# Side-chain replacements in a minibinder against a DUF3368 protein

The target is a bacterial DUF3368 domain-containing protein, or possibly one domain of it: MTEKKWILNSSPVITFGKLERISLLEEMCDEMVIPKGVAYEISQGTEDDPAKQWIESDGKKHITDIGSVKPIVSAWDIGLGESEVISWCYEHRDYTAIIDDRAAKNCALSLSVKVRGTIGIILLAKQMNKIDQASQLLNRLPLIGFRIKPDILRAAMKLTNEQ

The starting design is a 93-residue minibinder: SKEKKRKALDKAFDEAGDLVQDFIPQDPAEWEFFEPSGEKVSEFLRKLLKFLERLKKALEEEGKDNKKKLKIVDIYIKRVRKVMKKNGIKEEQ

Modelled complex:
Amino acid sequence: MTEKKWILNSSPVITFGKLERISLLEEMCDEMVIPKGVAYEISQGTEDDPAKQWIESDGKKHITDIGSVKPIVSAWDIGLGESEVISWCYEHRDYTAIIDDRAAKNCALSLSVKVRGTIGIILLAKQMNKIDQASQLLNRLPLIGFRIKPDILRAAMKLTNEQ
Amino acid sequence: SKEKKRKALDKAFDEAGDLVQDFIPQDPAEWEFFEPSGEKVSEFLRKLLKFLERLKKALEEEGKDNKKKLKIVDIYIKRVRKVMKKNGIKEEQ
Repeated sequence: MTEKKWILNSSPVITFGKLERISLLEEMCDEMVIPKGVAYEISQGTEDDPAKQWIESDGKKHITDIGSVKPIVSAWDIGLGESEVISWCYEHRDYTAIIDDRAAKNCALSLSVKVRGTIGIILLAKQMNKIDQASQLLNRLPLIGFRIKPDILRAAMKLTNEQ
Repeated sequence: SKEKKRKALDKAFDEAGDLVQDFIPQDPAEWEFFEPSGEKVSEFLRKLLKFLERLKKALEEEGKDNKKKLKIVDIYIKRVRKVMKKNGIKEEQ
């Protein structure tokens, strides 16, 4: 069985907070890293934001000083959090970058960095039998403000084989 | 027009990313948790592979300034083929 080592940007943590499923992220991976910069960004949320509450309490143990962004990553002109996550994975090839931004995902792929987004995590959770109904979480994504194209949502739903 | 064709290619490239990056794992062993050779999954993978191959051809025919996109599309094709091969899914039906 392959160890799952994840380093997370803010968007997946905030999204799973709104889904009320942050504990699922902790259950699915063997090692979790959240860069200090990402943790700071999450902490700037509203006081009732579940991701903020989590990163300031039980989530503190995952906060890690990443060091500097690699020059090869900074050339892509993507967000700071994404740049830190990908730079870490560039040096730590056994980690998967958990990010949602398309430009950041393209950067990761061009550098042979493993990458997965929020939709992929939900599908993986179903495959790992950590959740019974992936379709319930997928259908909530648009409702909580996660941008997802209708065709992509429809494909994800079909692949769950829950209808 | 050339501008409309370029915009359509950019849209198709983004759609390829949406489909592969969210649904097709880098490690083909992670795919074994799906119904790996079910009819719906096999149809999805075959259609996706055909889509990616057509996108690659279209990007090559458009010419210069597509090197990064072509590298990424090649990664997508290779990833889909690895998942299909591991699960005994033939590229043609």

The site is largely helical. On the target, basic Arg102, Lys105, Arg116 and Lys149 and polar Asn106 and Gln127 accompany hydrophobic Leu109, Ile119, Leu123, Ile152, Ala155, Ala156 and Leu159. All structures and binding effects described here are computed, and none is measured.

Each variant is compared with the parent sequence, the best design up to that point. Replaced residues always belong to the binder, and the partners they contact belong to the target.

## p.Gln21Met + p.Asp22Gln + p.Pro25Ala + p.Glu43Lys

In the first helix, Gln21 rests against target Lys105 and hydrogen-bonds to Asn106, while Asp22 pairs with Lys105 and touches Ile119. Loop residue Pro25 grazes Arg116, and Glu43 in the second helix has no lasting partner. The variant is predicted to bind far more weakly, and the binder cannot be placed reliably. Removing acidic groups opposite a basic surface may contribute, although no single replacement can be blamed.

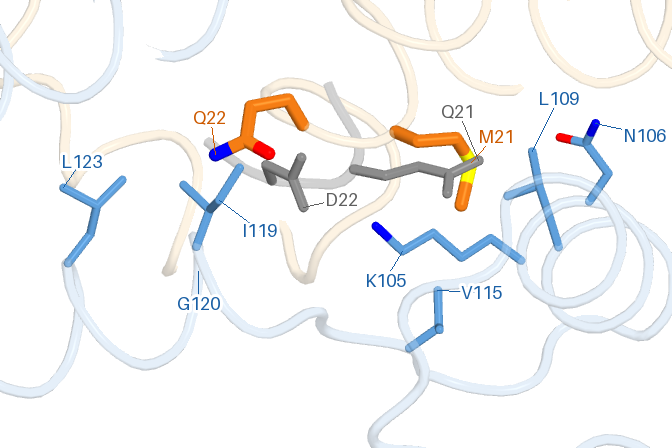
p.Gln21Met and p.Asp22Gln near target Lys105, Asn106 and Ile119, with old side chains gray, new ones orange and target residues blue. These views use one predicted model apiece and draw its polar contacts as dashes; the text follows the consensus of the predictions, so the two can differ.

## p.Asp18Ser

Asp18, in the first helix, forms salt bridges with target Arg102 and Lys149 and touches Ile152. Serine is predicted to be harmless here. It keeps the Ile152 contact and hydrogen-bonds to Arg102, which may compensate for the lost charge. The parent sequence stays.

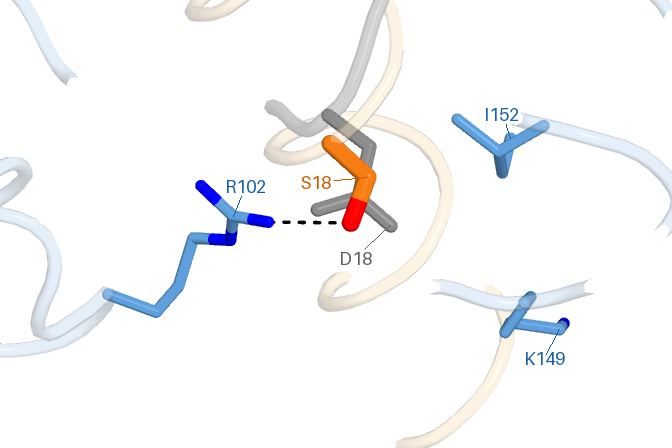
p.Asp18Ser with target Arg102, Lys149 and Ile152.

## p.Phe34Pro

Loop residue Phe34 lies against target Gln127 and makes a backbone hydrogen bond to it. Predicted binding hardly changes, so phenylalanine is kept. Proline touches Lys126 instead, and binder Phe33 reaches Leu123, suggesting that the loop can trade one contact for another.

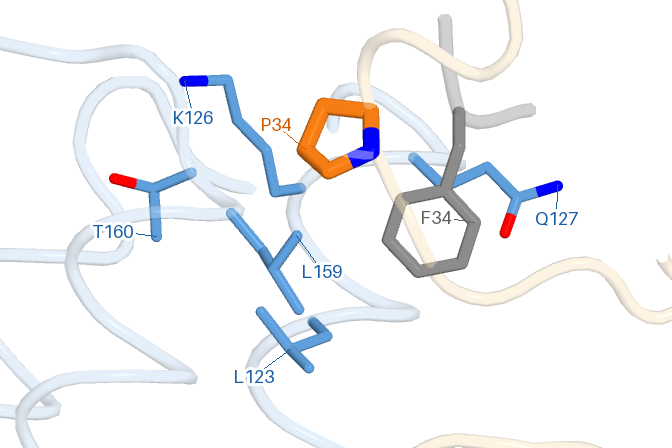
p.Phe34Pro with target Leu123, Lys126 and Gln127.

## p.Gln21Glu

Gln21, which contacts target Lys105 and Asn106, becomes acidic. The replacement is predicted to be harmless but is not adopted. Glutamate stays against Lys105 without the Asn106 hydrogen bond, and binder Ile72 also leaves Asn106. A new hydrogen bond from binder Gln26 to the Val113 backbone may offset these losses.

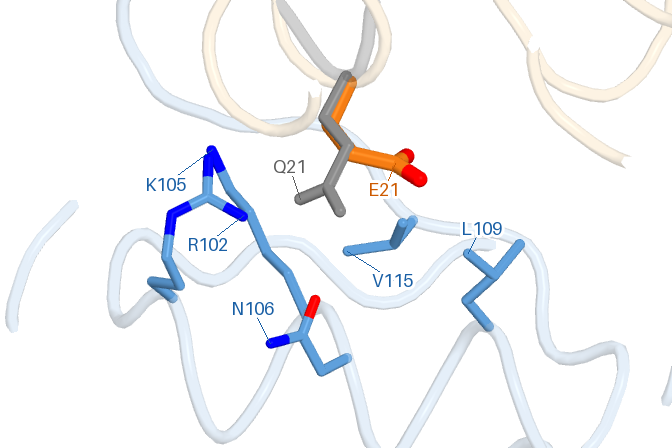
p.Gln21Glu with target Lys105 and Asn106.

## p.Gly17Asp + p.Phe33Thr

Gly17 in the first helix only brushes target Arg102, as loop residue Phe33 does Gln127. Together the replacements are predicted to be harmful and are dropped. Asp17 gains a salt bridge to Arg102 and a hydrogen bond to Asn106, and Thr33 bonds to Gln127. However, binder Gln21 and Glu35 lose their hydrogen bonds to Asn106 and Asn161, so the new polar contacts may largely displace existing ones.

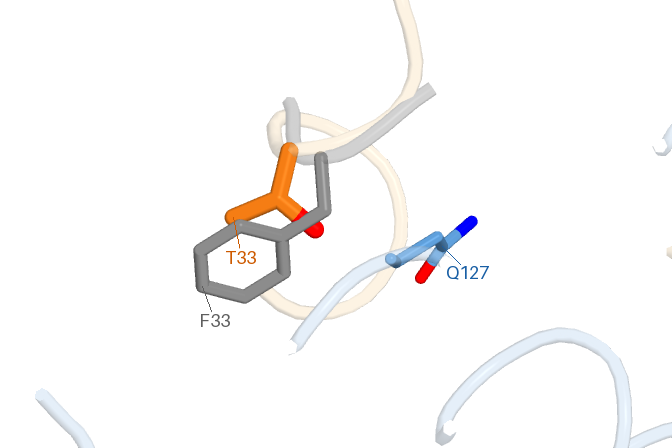
p.Phe33Thr with target Gln127.

## p.Phe23Leu

Phe23, in the first helix, lies among target Ile119, Leu123, Ala155, Ala156 and Leu159. With leucine the design is predicted to bind more tightly, and it becomes the parent sequence. Leu23 touches only Ala155, Ala156 and Leu159, but elsewhere binder Asp22 pairs with Arg102, Glu30 reaches Leu124 and Trp31 meets Leu159. The smaller hydrophobic side chain probably lets the helix and following loop settle more favorably.

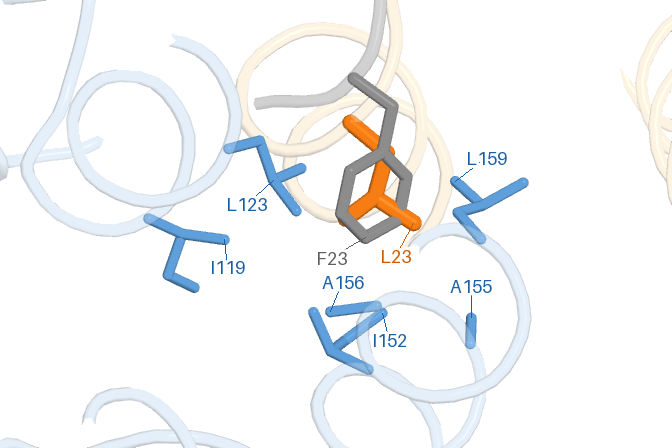
p.Phe23Leu among target Ile119, Leu123, Ala155, Ala156 and Leu159.

## p.Gln21Pro + p.Ile24Leu + p.Phe34Leu + p.Lys67Ser

Gln21 now hydrogen-bonds to target Arg102 and Asn106 and touches Lys105 and Leu109, while Phe34 rests on Leu123. Ile24 in the loop and Lys67 in the third helix lack stable partners. Weaker binding is predicted, leaving the parent sequence in place.

Pro21 retains only Leu109, Leu34 shifts to Gln127, and Arg102 pairs with binder Asp14 instead of Asp22. Proline cannot make glutamine's hydrogen bonds and tends to distort helices, which makes it a plausible but unproven cause.

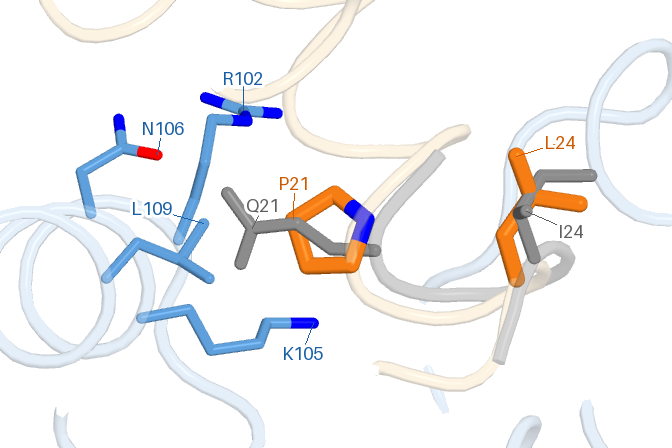
p.Gln21Pro and p.Ile24Leu with target Arg102, Lys105, Asn106 and Leu109.

## p.Phe13Tyr

Phe13, in the first helix, has marginal contact with target Asn106. Tyrosine is predicted to make no real difference and is not retained. Its contact is equally faint, so the added hydroxyl appears to find no use. Binder Tyr76 meanwhile loses Leu109.

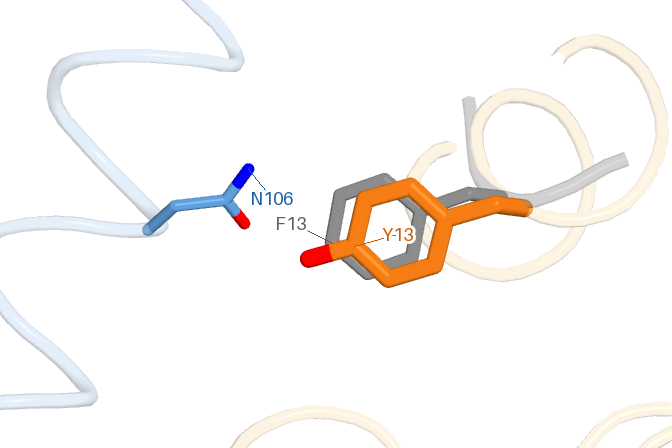
p.Phe13Tyr with target Asn106.

## p.Asp14Asn + p.Trp31Met

Asp14 in the first helix skims target Arg102 and Lys149, and Trp31 in the loop lies against Leu159. This pair is predicted to be harmless, and the parent sequence stands. Methionine preserves the Leu159 contact, suggesting that a ring is unnecessary. Asn14 settles against Arg102 as binder Gln21 and Asp22 lose their polar links to it.

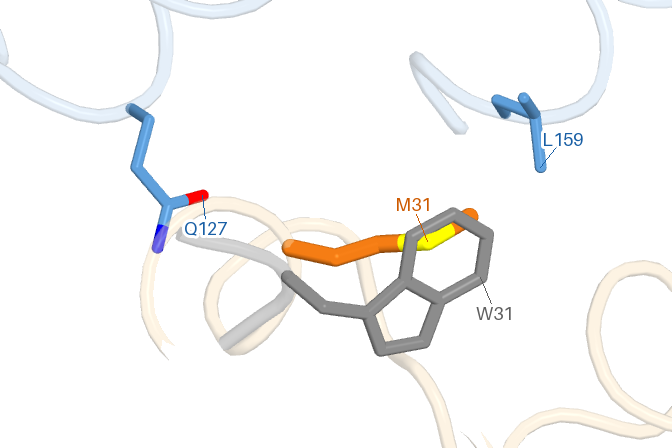
p.Trp31Met with target Gln127 and Leu159.

## p.Asp14Asn

Here Asp14, at the fringe of target Arg102 and Lys149, is replaced alone. Predicted binding is again about level, and nothing is carried forward. Asn14 touches Arg102 and makes a backbone hydrogen bond with it, while binder Gln21 and Asp22 lose their bonds to that arginine and Phe34 leaves Leu123. Arg102 seems to exchange partners at little net cost.

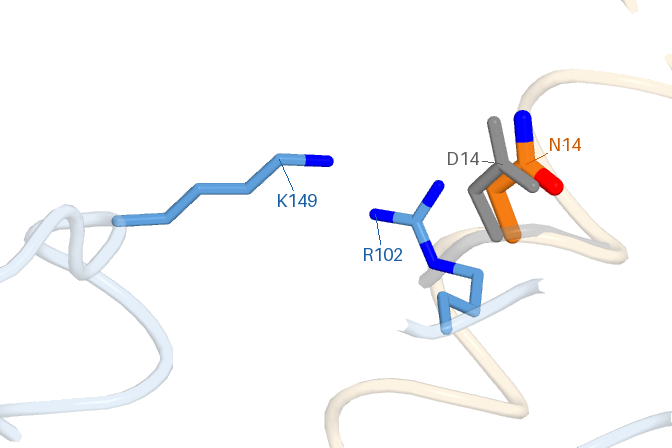
p.Asp14Asn with target Arg102 and Lys149.

## p.Ile72Gln

Ile72, in the third helix, leans on target Asn106. Glutamine is predicted to be harmless, without earning a place in the parent sequence. It touches Leu109, while binder Gln21 loses Leu109 and its bond to Arg102. This position apparently tolerates a polar side chain.

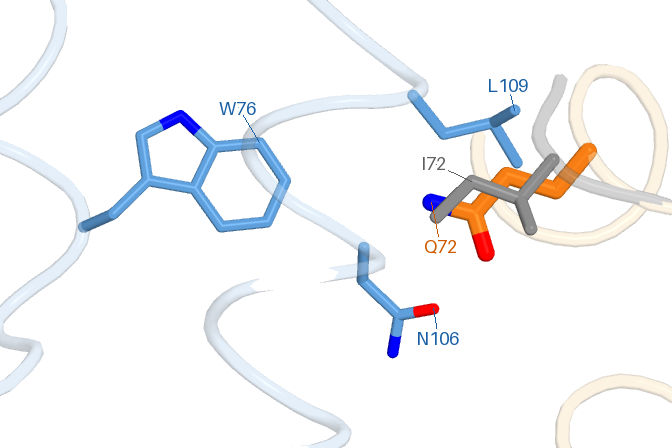
p.Ile72Gln with target Asn106 and Leu109.

## p.Phe13Met + p.Asp14Asn + p.Glu30Asp + p.Trp31Met

Phe13 and Asp14 make only glancing contacts, and Trp31 touches target Leu159. Loop residue Glu30 pairs with Arg116, touches Leu124 and makes a backbone hydrogen bond to Gln127. The combination is predicted to be helpful, and all its replacements enter the parent sequence.

The shorter Asp30 forms salt bridges with both Lys4 and Arg116, and Met31 keeps Leu159. Met13 has no persistent partner, and Asn14 merely grazes Arg102. Because the replacements at 14 and 31 were neutral together, the added salt bridge is an attractive explanation, though Met13 or a joint effect cannot be excluded.

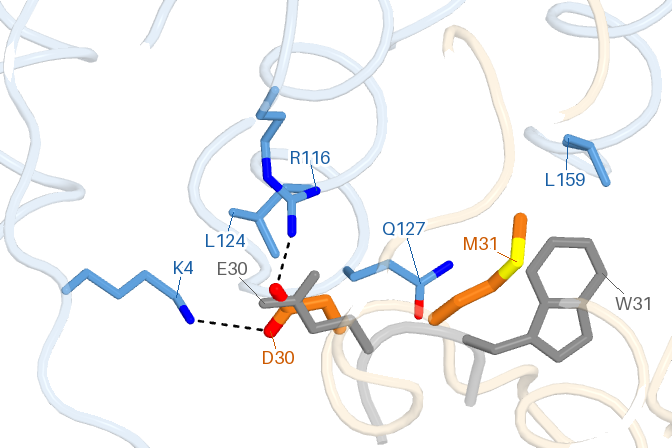
p.Glu30Asp and p.Trp31Met with target Lys4, Arg116, Leu124 and Leu159.

## p.Asp27Asn + p.Met31Trp

Within the loop, Asp27 scarcely reaches target Thr2, and Met31 contacts Leu159. The variant is predicted to bind much more weakly and is discarded. Asn27 touches Lys114, the restored tryptophan finds no stable partner, and binder Ile75 loses Leu109. Tryptophan was acceptable in earlier parent sequences, so the penalty may reflect its altered surroundings, the loss of charge at 27, or both.

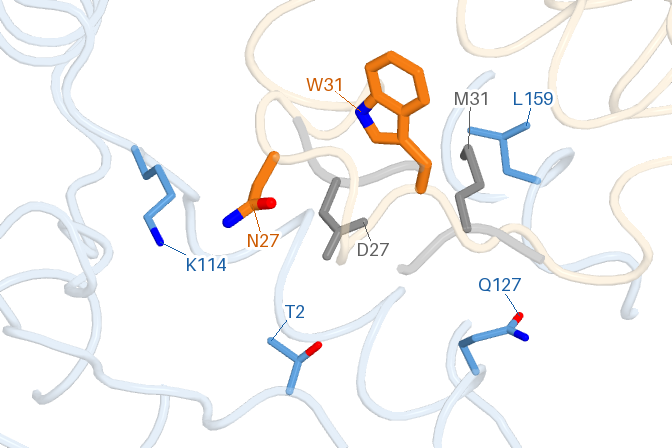
p.Asp27Asn and p.Met31Trp with target Thr2, Lys114 and Leu159.

## p.Gln21Lys + p.Leu23Ser + p.Val41Met + p.Ile72Phe

Gln21 contacts target Lys105 and Asn106, and Leu23 covers Ala155, Ala156 and Leu159. Val41 in the second helix also touches Leu159, while Ile72 now meets Leu109. These replacements are predicted to be severely harmful, with no dependable bound arrangement, and none is kept. Lysine brings positive charge toward a basic patch, and serine removes hydrophobic bulk. Either could matter, as could the larger side chains at 41 and 72.

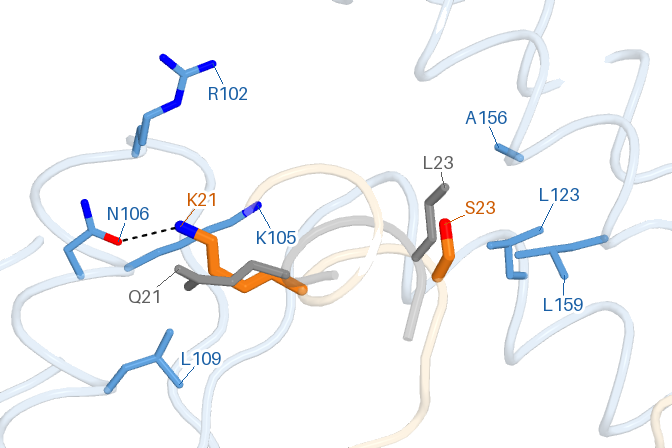
p.Gln21Lys and p.Leu23Ser with target Lys105, Asn106, Ala156 and Leu159.

## p.Gln21Asn + p.Arg79Met

Gln21 touches target Lys105 and bonds to Asn106, whereas Arg79 in the third helix only just reaches Leu109. Tighter binding is predicted, and both replacements join the parent sequence.

Asn21 preserves glutamine's contacts, and Met79 lies against Leu109, which binder Ile72 relinquishes. Binder Asn14 gains a hydrogen bond to Arg102, and Gln26 engages Leu109 and the Val113 backbone. Methionine probably suits a leucine neighbor better than arginine does, but the two contributions cannot be separated.

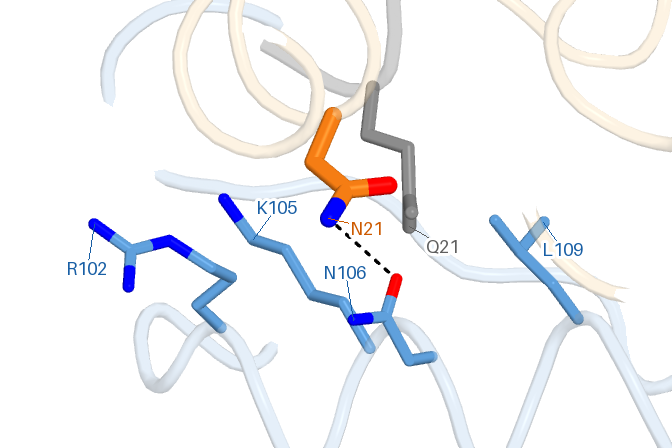
p.Gln21Asn with target Arg102, Lys105, Asn106 and Leu109.

## p.Lys68Gln

Lys68, in the third helix, has no consistent target contact. Its replacement is predicted to be harmless and is not taken up. Gln68 reaches Trp76 while binder Asp22 loses Ile152, and these small changes may cancel.

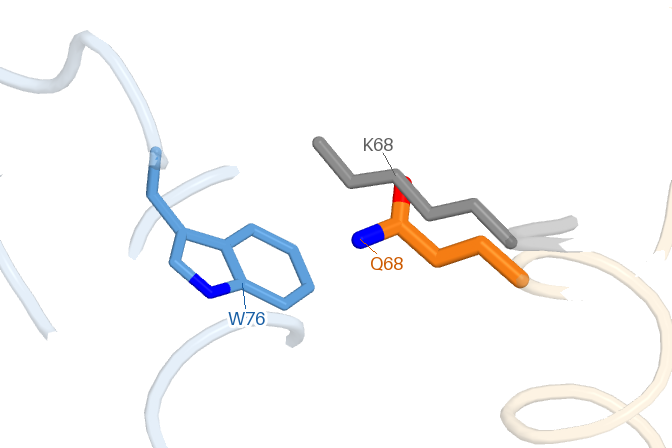
p.Lys68Gln with target Trp76.

## The resulting design and what the target favors

The best design carries p.Phe13Met + p.Asp14Asn + p.Gln21Asn + p.Phe23Leu + p.Glu30Asp + p.Trp31Met + p.Arg79Met. It is predicted to bind far more tightly than the starting design, with a confidently modelled interface: SKEKKRKALDKAMNEAGDLVNDLIPQDPADMEFFEPSGEKVSEFLRKLLKFLERLKKALEEEGKDNKKKLKIVDIYIKMVRKVMKKNGIKEEQ

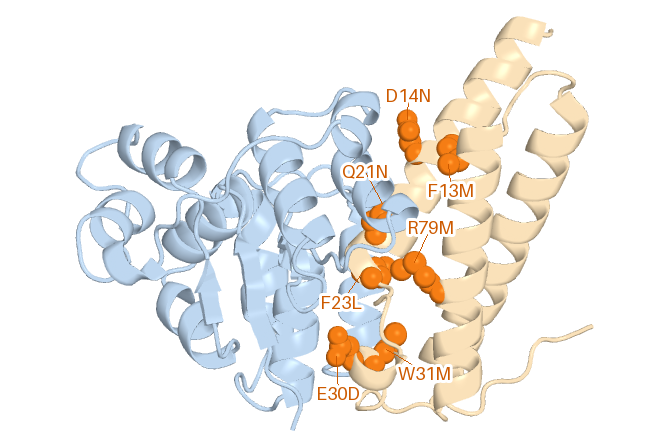
The final complex, with the target pale blue, the binder pale orange and side chains that differ from the start as orange spheres.

The predictions favor hydrophobic coverage of two target patches. Around Ala155, Ala156 and Leu159, leucine is preferred to phenylalanine at binder position 23, the only gain traced to a single replacement, and binder Met31, Phe34, Val41 and Phe44 surround Leu159. Target Leu109 is covered by binder Ile75, Tyr76 and Met79.

The target's basic residues are met by acids. Binder Asp22 pairs with Lys105, Asp30 with Lys4 and Arg116, and Asp18 with Arg102 and Lys149, although serine also serves at 18. Amides complete the interface, with binder Asn21 bonding to Asn106, Asn14 to Arg102, and Gln26 to the backbone of Val113 and Val115. Positions 13, 34, 68 and 72 tolerate some variation.

The predictions disfavor variants that neutralize Asp22 or Asp27, put methionine, proline or lysine at 21, or put serine at 23, although each was tested only alongside other replacements. Extra polar contacts deserve similar caution when they come at the expense of existing ones.